Mutating a minibinder against an IrrE N-terminal-like domain-containing protein

The target is an IrrE N-terminal-like domain-containing protein from Bacilli.

Target sequence: MNRMVHTIGNENNTYNPFIIAKNKDIEIKYIDFGIENYGQLIRIEDSNIILLSQLIKGMKKSFFIVAHELGHYVLKHKNQVSDARVRDEFEANFFATELCFEFYREQHNKKATQPRQLLEYGMPMEMAMFI

Starting minibinder: MNDFAFDDFDFEEFGNSKGSPEEALEVVDLLYKALKKLAKNKKSSKETRKRARESMKKLEKIAKVLKAQ

Predicted starting complex, target first:
């Protein structure tokens, strides 16, 4: 996970999830409703779309939401029915946590030292133990 | 299944949105084009292709409503 995140950051010259998504030809569109987790990755053939809730537009928590959906994309999660769905969500959260940790360092020229610094990016509290 | 998340997408509520019709139509166009490719992909199951065609019909109805606004 860590090496994968660093490779992606180097390839894109940033850890900004929105820029990485754009570089990967992933469309980001805001909609007014219908998303339970504020974000949803839709993968159909060679088309990839991240739908975001209008409720998070302009909020810092959108960074983690996009990073989480990028995690599903990068990790090629495609489970339709399975107990592995819980694992896939944890892996996407772990990817997003590591990406946002590096993005924080990029924005501030120093690494995060307290969990709350990533919580404002939208990181779930349970992920704080992995920082 | 949820990497394929259009089955969980609330097409009816999306079509009834009070947001910008132009932005909604952009989403419709993107989804429709992608689903059209899926419906023709013989490497996908017959059930997957059938569901893609059904979703395309829902998007056609949504587009009609959005264009009438």
């Amino acid at each position: 996970m860590n090496r994968m995140v660093h490779t992606i950051g180097n390839e894109n010259n940033t850890y900004n999830p929105f820029i990485i998504a754009k570089n990967k030809d992933i469309e980001i569109k805001y909609i007014d409703f219908g998303i339970e987790n504020y974000g949803q990755l839709i993968r159909i053939e060679d088309s990839n779309i991240i739908l975001l809730s209008q409720l998070i537009k302009g909020m810092k928590k959108s960074f983690f939401i996009v990073a989480h959906e990028l995690g599903h994309y990068v990790l090629k999660h495609k489970n339709q029915v399975s107990d592995a769905r819980v694992r896939d969500e944890f892996e996407a959260n772990f990817f997003a946590t590591e990406l946002c940790f590096e993005f924080y360092r990029e924005q501030h020229n120093k690494k995060a030292t307290q969990p709350r610094q990533l919580l404002e990016y939208g990181m779930p509290m349970e992920m704080a133990m992995f920082i | 299944m949820n990497d394929f998340a259009f089955d969980d997408f609330d097409f009816e509520e999306f079509g009834n949105s009070k947001g910008s019709p132009e932005e909604a139509l952009e989403v419709v166009d993107l989804l429709y084009k992608a689903l059209k490719k899926l419906a023709k992909n013989k490497k996908s199951s017959k059930e997957t292709r059938k569901r893609a065609r059904e979703s395309m019909k829902k998007l056609e109805k949504i587009a009609k409503v959005l264009k009438a606004q």

All structures and binding outcomes described here come from computation, and none has been measured.

Round 1 makes the mutation E13F in the binder's first helix, and the variant is a far poorer predicted binder than the starting design. Binder E13 rests against target F33, but with phenylalanine in its place the binder can no longer be positioned reliably on the target. Pairing two aromatic rings can be favorable, yet this spot may lack room for a second ring. The starting design remains the parent, the best design so far and the one on which the next mutation is made.

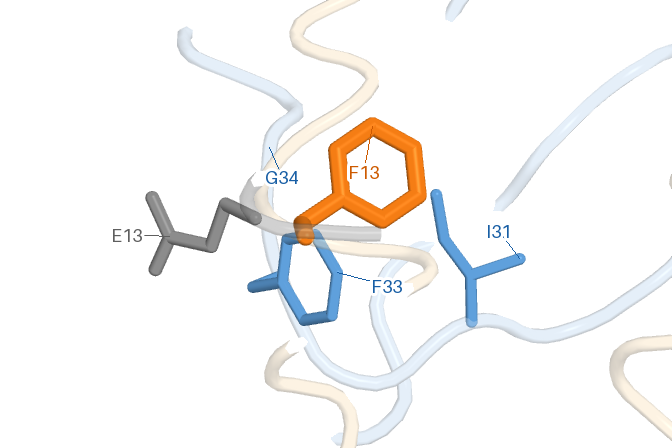
E13F is overlaid on the parent's pose, with the old side chain in gray, the new one in orange and target I31, F33 and G34 in blue. Only one of the repeated predictions is pictured each time, with dashes for its possible hydrogen bonds; some don't hold up in repeat predictions, and the text doesn't count them.

Round 2 tries A5Y in the binder's N-terminal loop, and the predicted effect is neutral. The alanine only grazes target Q40 and L41. The tyrosine lies against target L41, R43 and N79 and forms a backbone-to-backbone hydrogen bond with R43, while binder F9 gains contact with target I42. These added contacts bring no clear predicted benefit, and the mutation is not kept.

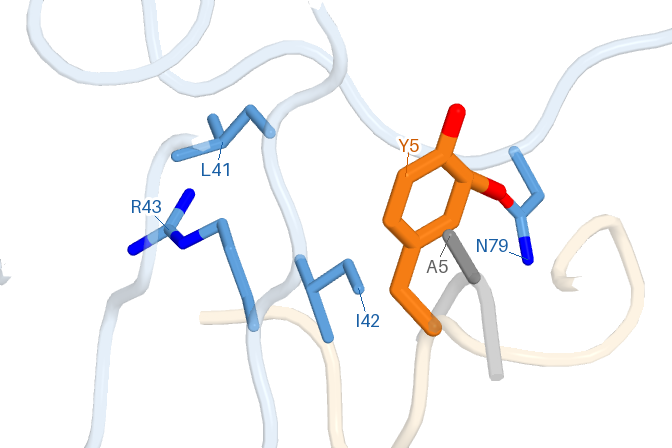
A5Y is shown with target L41, I42, R43 and N79, with the parent overlaid on the variant's pose.

In round 3, E13D shortens the acidic side chain in the first helix, leaving predicted binding about the same. Aspartate keeps the contact with target F33 and adds a hydrogen bond to the backbone of target G34, and binder F9 again reaches target I42. A smaller residue of the same charge seems to fit without offering an advantage, so the parent stays.

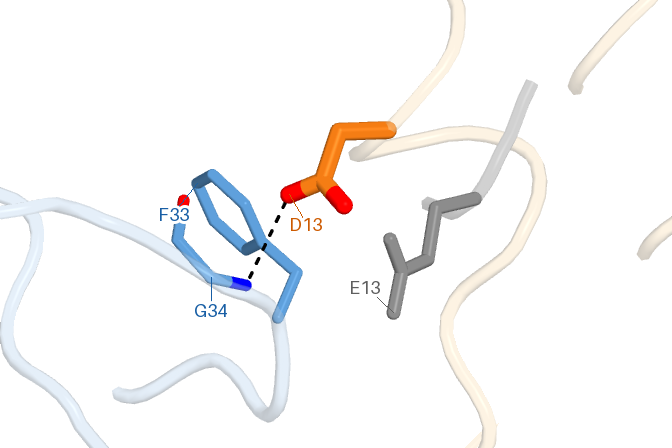
E13D is shown beside target F33 and G34.

Round 4 places L30P in the binder's second helix, with a strongly negative predicted effect. The leucine lies across target E27, K29 and I49, all in strands, whereas the proline variant has no dependable bound arrangement. Proline lacks the backbone hydrogen that a helix needs for its hydrogen bonding, so it probably distorts the helix as well as removing leucine's packing. L30 is retained.

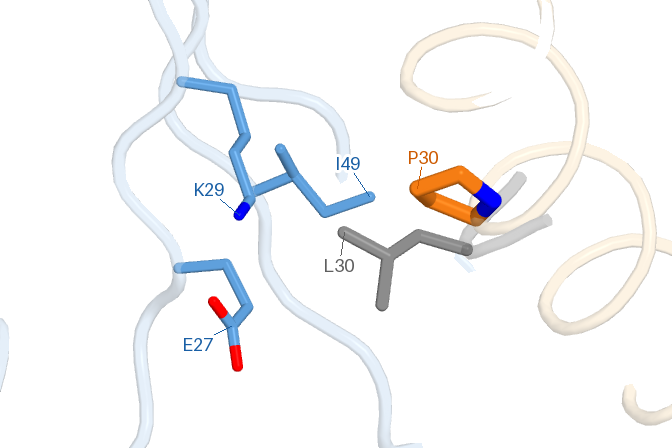
L30P is superimposed on the parent's pose near target E27, K29 and I49.

Round 5 moves one turn along that helix to A34M, which gives a poorer predicted binder. Binder A34 sits against target I44, and with methionine there the placement of the binder becomes uncertain. When a side chain as short as alanine reaches the target, the two surfaces are close, so a longer one may hold them apart even if it is hydrophobic. The parent keeps its alanine.

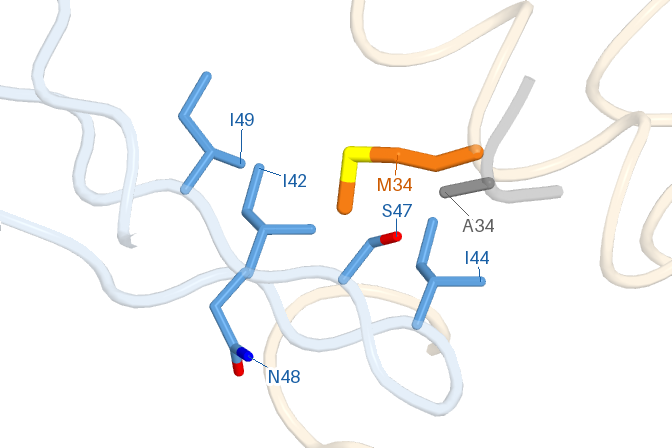
A34M is shown among target I42, I44, S47, N48 and I49.

Round 6 tests F14W in the first helix, and the variant is neither a better nor a poorer predicted binder. Phenylalanine touches both target I31 and F33, while tryptophan keeps only I31. Elsewhere, binder F9 gains contact with target I31 and binder L30 loses target E27. The larger ring appears to rearrange the packing without improving it, and it is not carried forward.

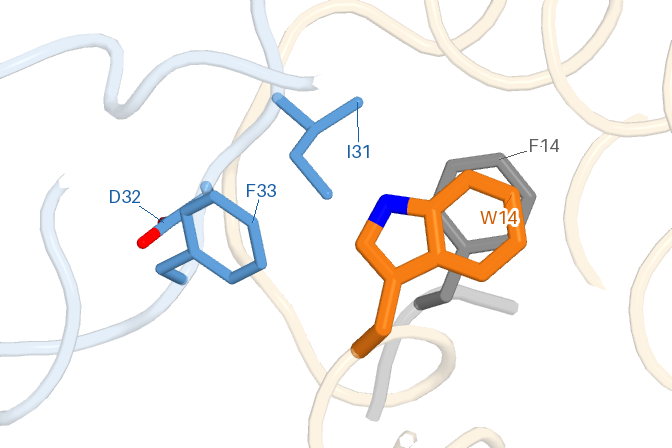
F14W is shown with target I31, D32 and F33.

Round 7 combines F14L with S44R, in the loop after the second helix, and the result is a far better predicted binder. Binder L14 keeps the contact with target F33 but gives up I31. Binder S44 only brushes target E45, whereas the long, positively charged arginine forms a salt bridge with it. Binder F9 also gains target I42, and binder K37 no longer lies against target E45. The salt bridge is a plausible source of the gain, but neither mutation is tested alone, so the credit belongs to the pair. Both enter the new parent.

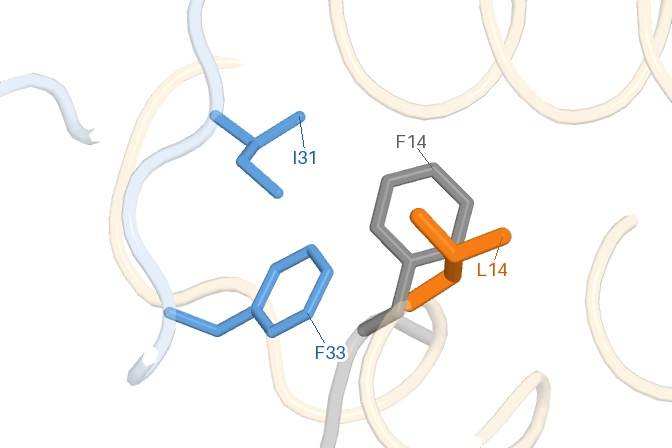
F14L is shown next to target I31 and F33.

Round 8 introduces E13G into this parent, and the predicted effect is positive. Glutamate leans on target F33, while glycine hardly reaches it, and binder K37 regains its contact with target E45. These contacts do not readily explain the gain, and glycine usually destabilizes helices. Together with the phenylalanine and aspartate results on the earlier parent, the outcome suggests that position 13 needs no charge and benefits from little bulk or a freer backbone. G13 is carried forward.

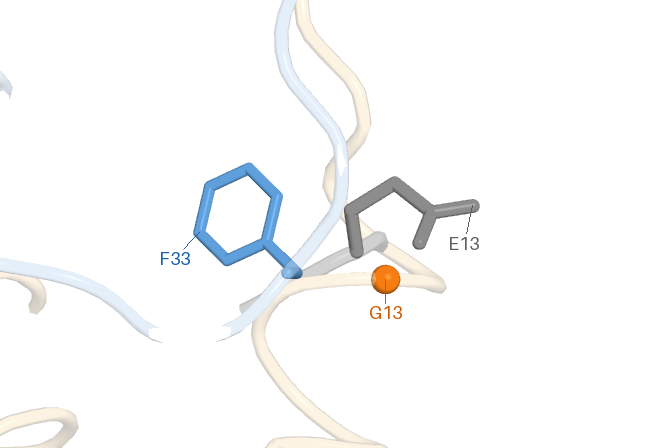
E13G is shown beside target F33.

Round 9 reverses a charge in the N-terminal loop with D8K, producing a better predicted binder. The aspartate has no consistent partner on the target. The lysine lies near target R85, where two positive charges would ordinarily repel, so its own surroundings do not account for the result. Binder M1 gains contact with target R43, which may mean that the loop as a whole settles more favorably. K8 joins the parent.

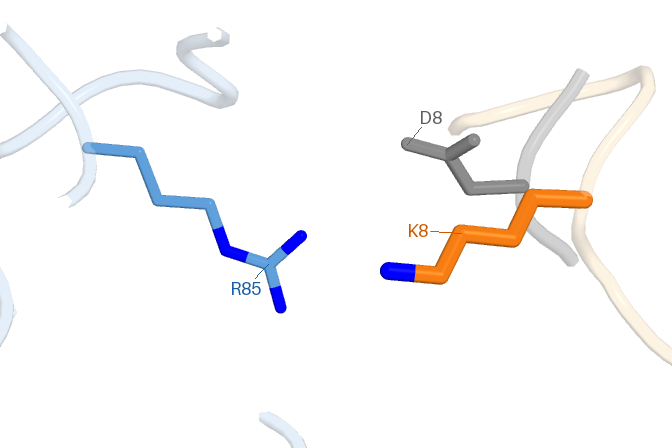
D8K is shown with target R85.

In round 10, E26Q removes a charge from the second helix, with a neutral predicted effect. The glutamate lies against target K29 and forms a salt bridge with it. Glutamine, nearly the same shape, keeps the packing and makes a hydrogen bond instead, while binder L31 gains contact with target I49. An uncharged polar partner apparently serves this lysine about equally well. The parent retains E26.

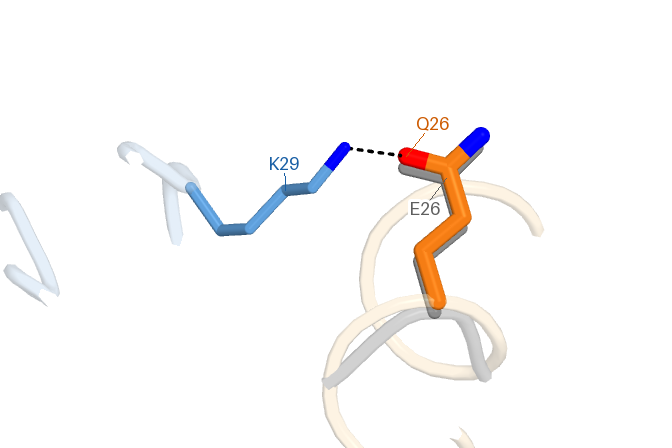
E26Q is shown next to target K29.

Round 11 makes L35N, also in the second helix, and yields a far poorer predicted binder. Leucine provides a hydrophobic contact with target I44, and the asparagine variant has no trustworthy placement on the target. An isoleucine side chain offers no hydrogen bonds to a polar amide, so the likely cost is lost nonpolar packing with nothing to replace it. L35 stays.

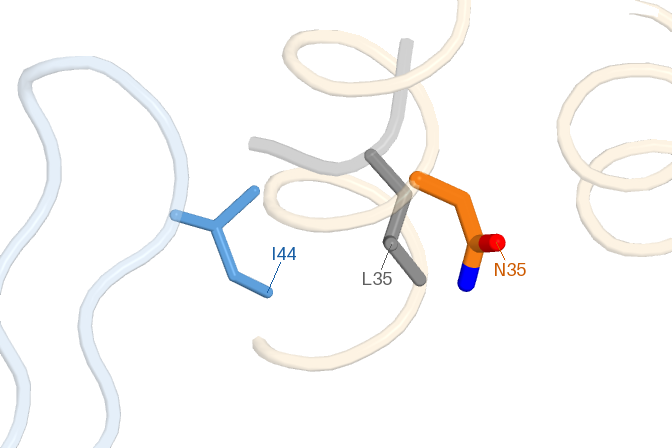
L35N is overlaid on the parent's pose beside target I44.

For K37F, the second-helix mutation of round 12, the predicted effect is strongly negative. The lysine runs along target E45 and forms a salt bridge with target D46. Phenylalanine loses that bridge and only skims E45. The N-terminal loop also suffers: binder M1 loses its packing with target R43 and its backbone hydrogen bond with target E45, and binder D3 loses its backbone hydrogen bond with target R43. The acidic target loop seems to need a positive partner here, and the parent keeps K37.

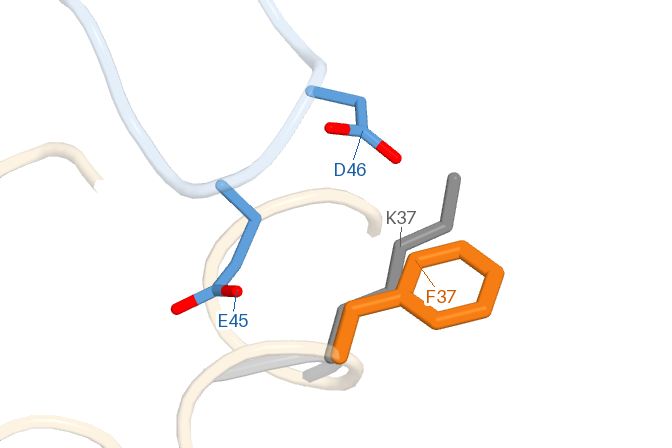
K37F is shown with target E45 and D46.

Round 13 pairs L38F in the second helix with K64E in the third, and the variant is a poorer predicted binder. Like leucine, binder F38 contacts target I44 and E45, while position 64 has no lasting target contact with either side chain. The backbone hydrogen bonds from binder M1 and D3 to target E45 and R43 disappear, as does the salt bridge between binder E23 and target K57. This round alone cannot assign the loss to either mutation, and neither is kept.

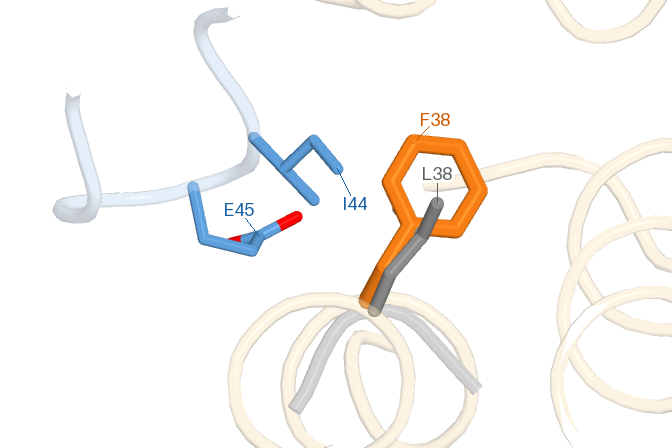
L38F, from the double mutant, is shown with target I44 and E45.

Round 14 puts L31P into the second helix, making a far poorer predicted binder. In the parent, L31 sits against target I42, but no reliable complex emerges for the variant. As at position 30, proline probably both removes a hydrophobic contact and disturbs the helix that presents the neighboring side chains. The parent is unchanged.

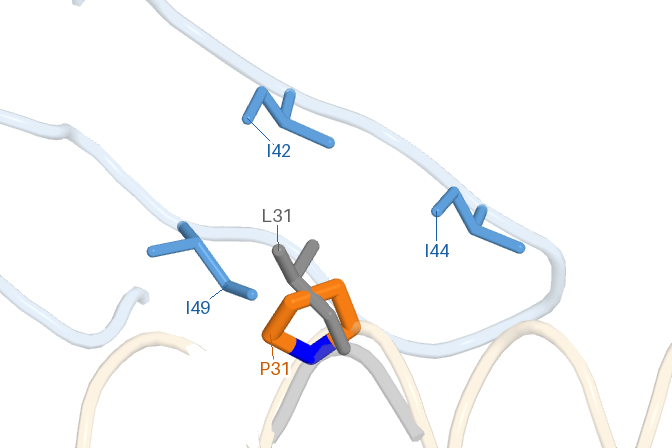
L31P is superimposed on the parent's pose near target I42, I44 and I49.

Round 15 tests L38F alone, and the predicted effect is negative. The ring preserves leucine's contacts with target I44 and E45, and binder N2 gains one with target K78. However, binder M1 loses its packing with target R43, and the backbone hydrogen bonds of binder M1 and D3 vanish again. L38F is therefore enough to weaken predicted binding without K64E, perhaps because the wider ring displaces the N-terminal loop from the same stretch of target. L38 is retained.

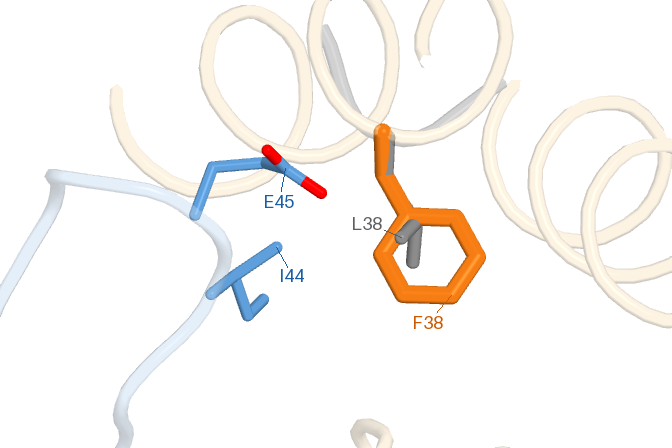
L38F, as a single mutation, is shown with target I44 and E45.

In round 16, A34H in the second helix gives a far poorer predicted binder. The alanine fits against target I44, while the histidine variant cannot be placed with confidence. As with methionine, crowding is the likely cause, and a rigid, polar ring may suit this nonpolar spot even less than a flexible chain. A34 stays.

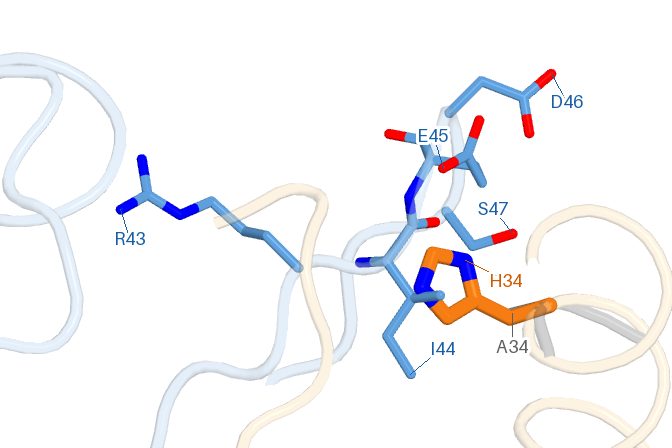
A34H is overlaid on the parent's pose with target R43, I44, E45, D46 and S47.

The best design overall is the parent established in round 9, which carries D8K, E13G, F14L and S44R. It is a far better predicted binder than the starting design, and its interface is modelled with confidence.

Final minibinder: MNDFAFDKFDFEGLGNSKGSPEEALEVVDLLYKALKKLAKNKKRSKETRKRARESMKKLEKIAKVLKAQ

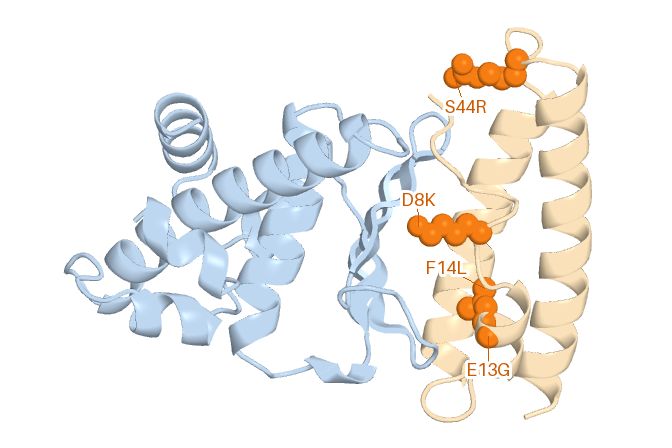
The whole final complex is shown with the target in pale blue, the binder in pale orange and the side chains that differ from the start as orange spheres.

Against this target, the predictions favor an unbroken second helix that lays a hydrophobic face across the target's strands. Binder V27, L30 and L31 together cover target K29, I42, I49 and L51, while binder A34, L35 and L38 gather around target I44. Of the residues compared, small alanine is preferred at position 34 and leucine at positions 30, 31, 35 and 38.

Around that core, the predictions favor positive side chains facing the target's acidic loop: binder K37 pairs with target D46, and binder R44 with target E45. Binder L14 covers target F33, though its benefit and that of R44 are seen only together. Either glutamate or glutamine at binder position 26 suits target K29. Glycine is preferred at position 13 and lysine at position 8, for reasons the contacts leave unclear. In the modelled complex, the N-terminal loop adds hydrophobic contacts through binder F4 and F9, along with backbone hydrogen bonds to target R43 and E45.

The changes to avoid, according to the predictions, are proline in the second helix, bulky side chains at binder positions 13 and 34, a polar residue such as asparagine at 35, and phenylalanine in place of K37 or L38.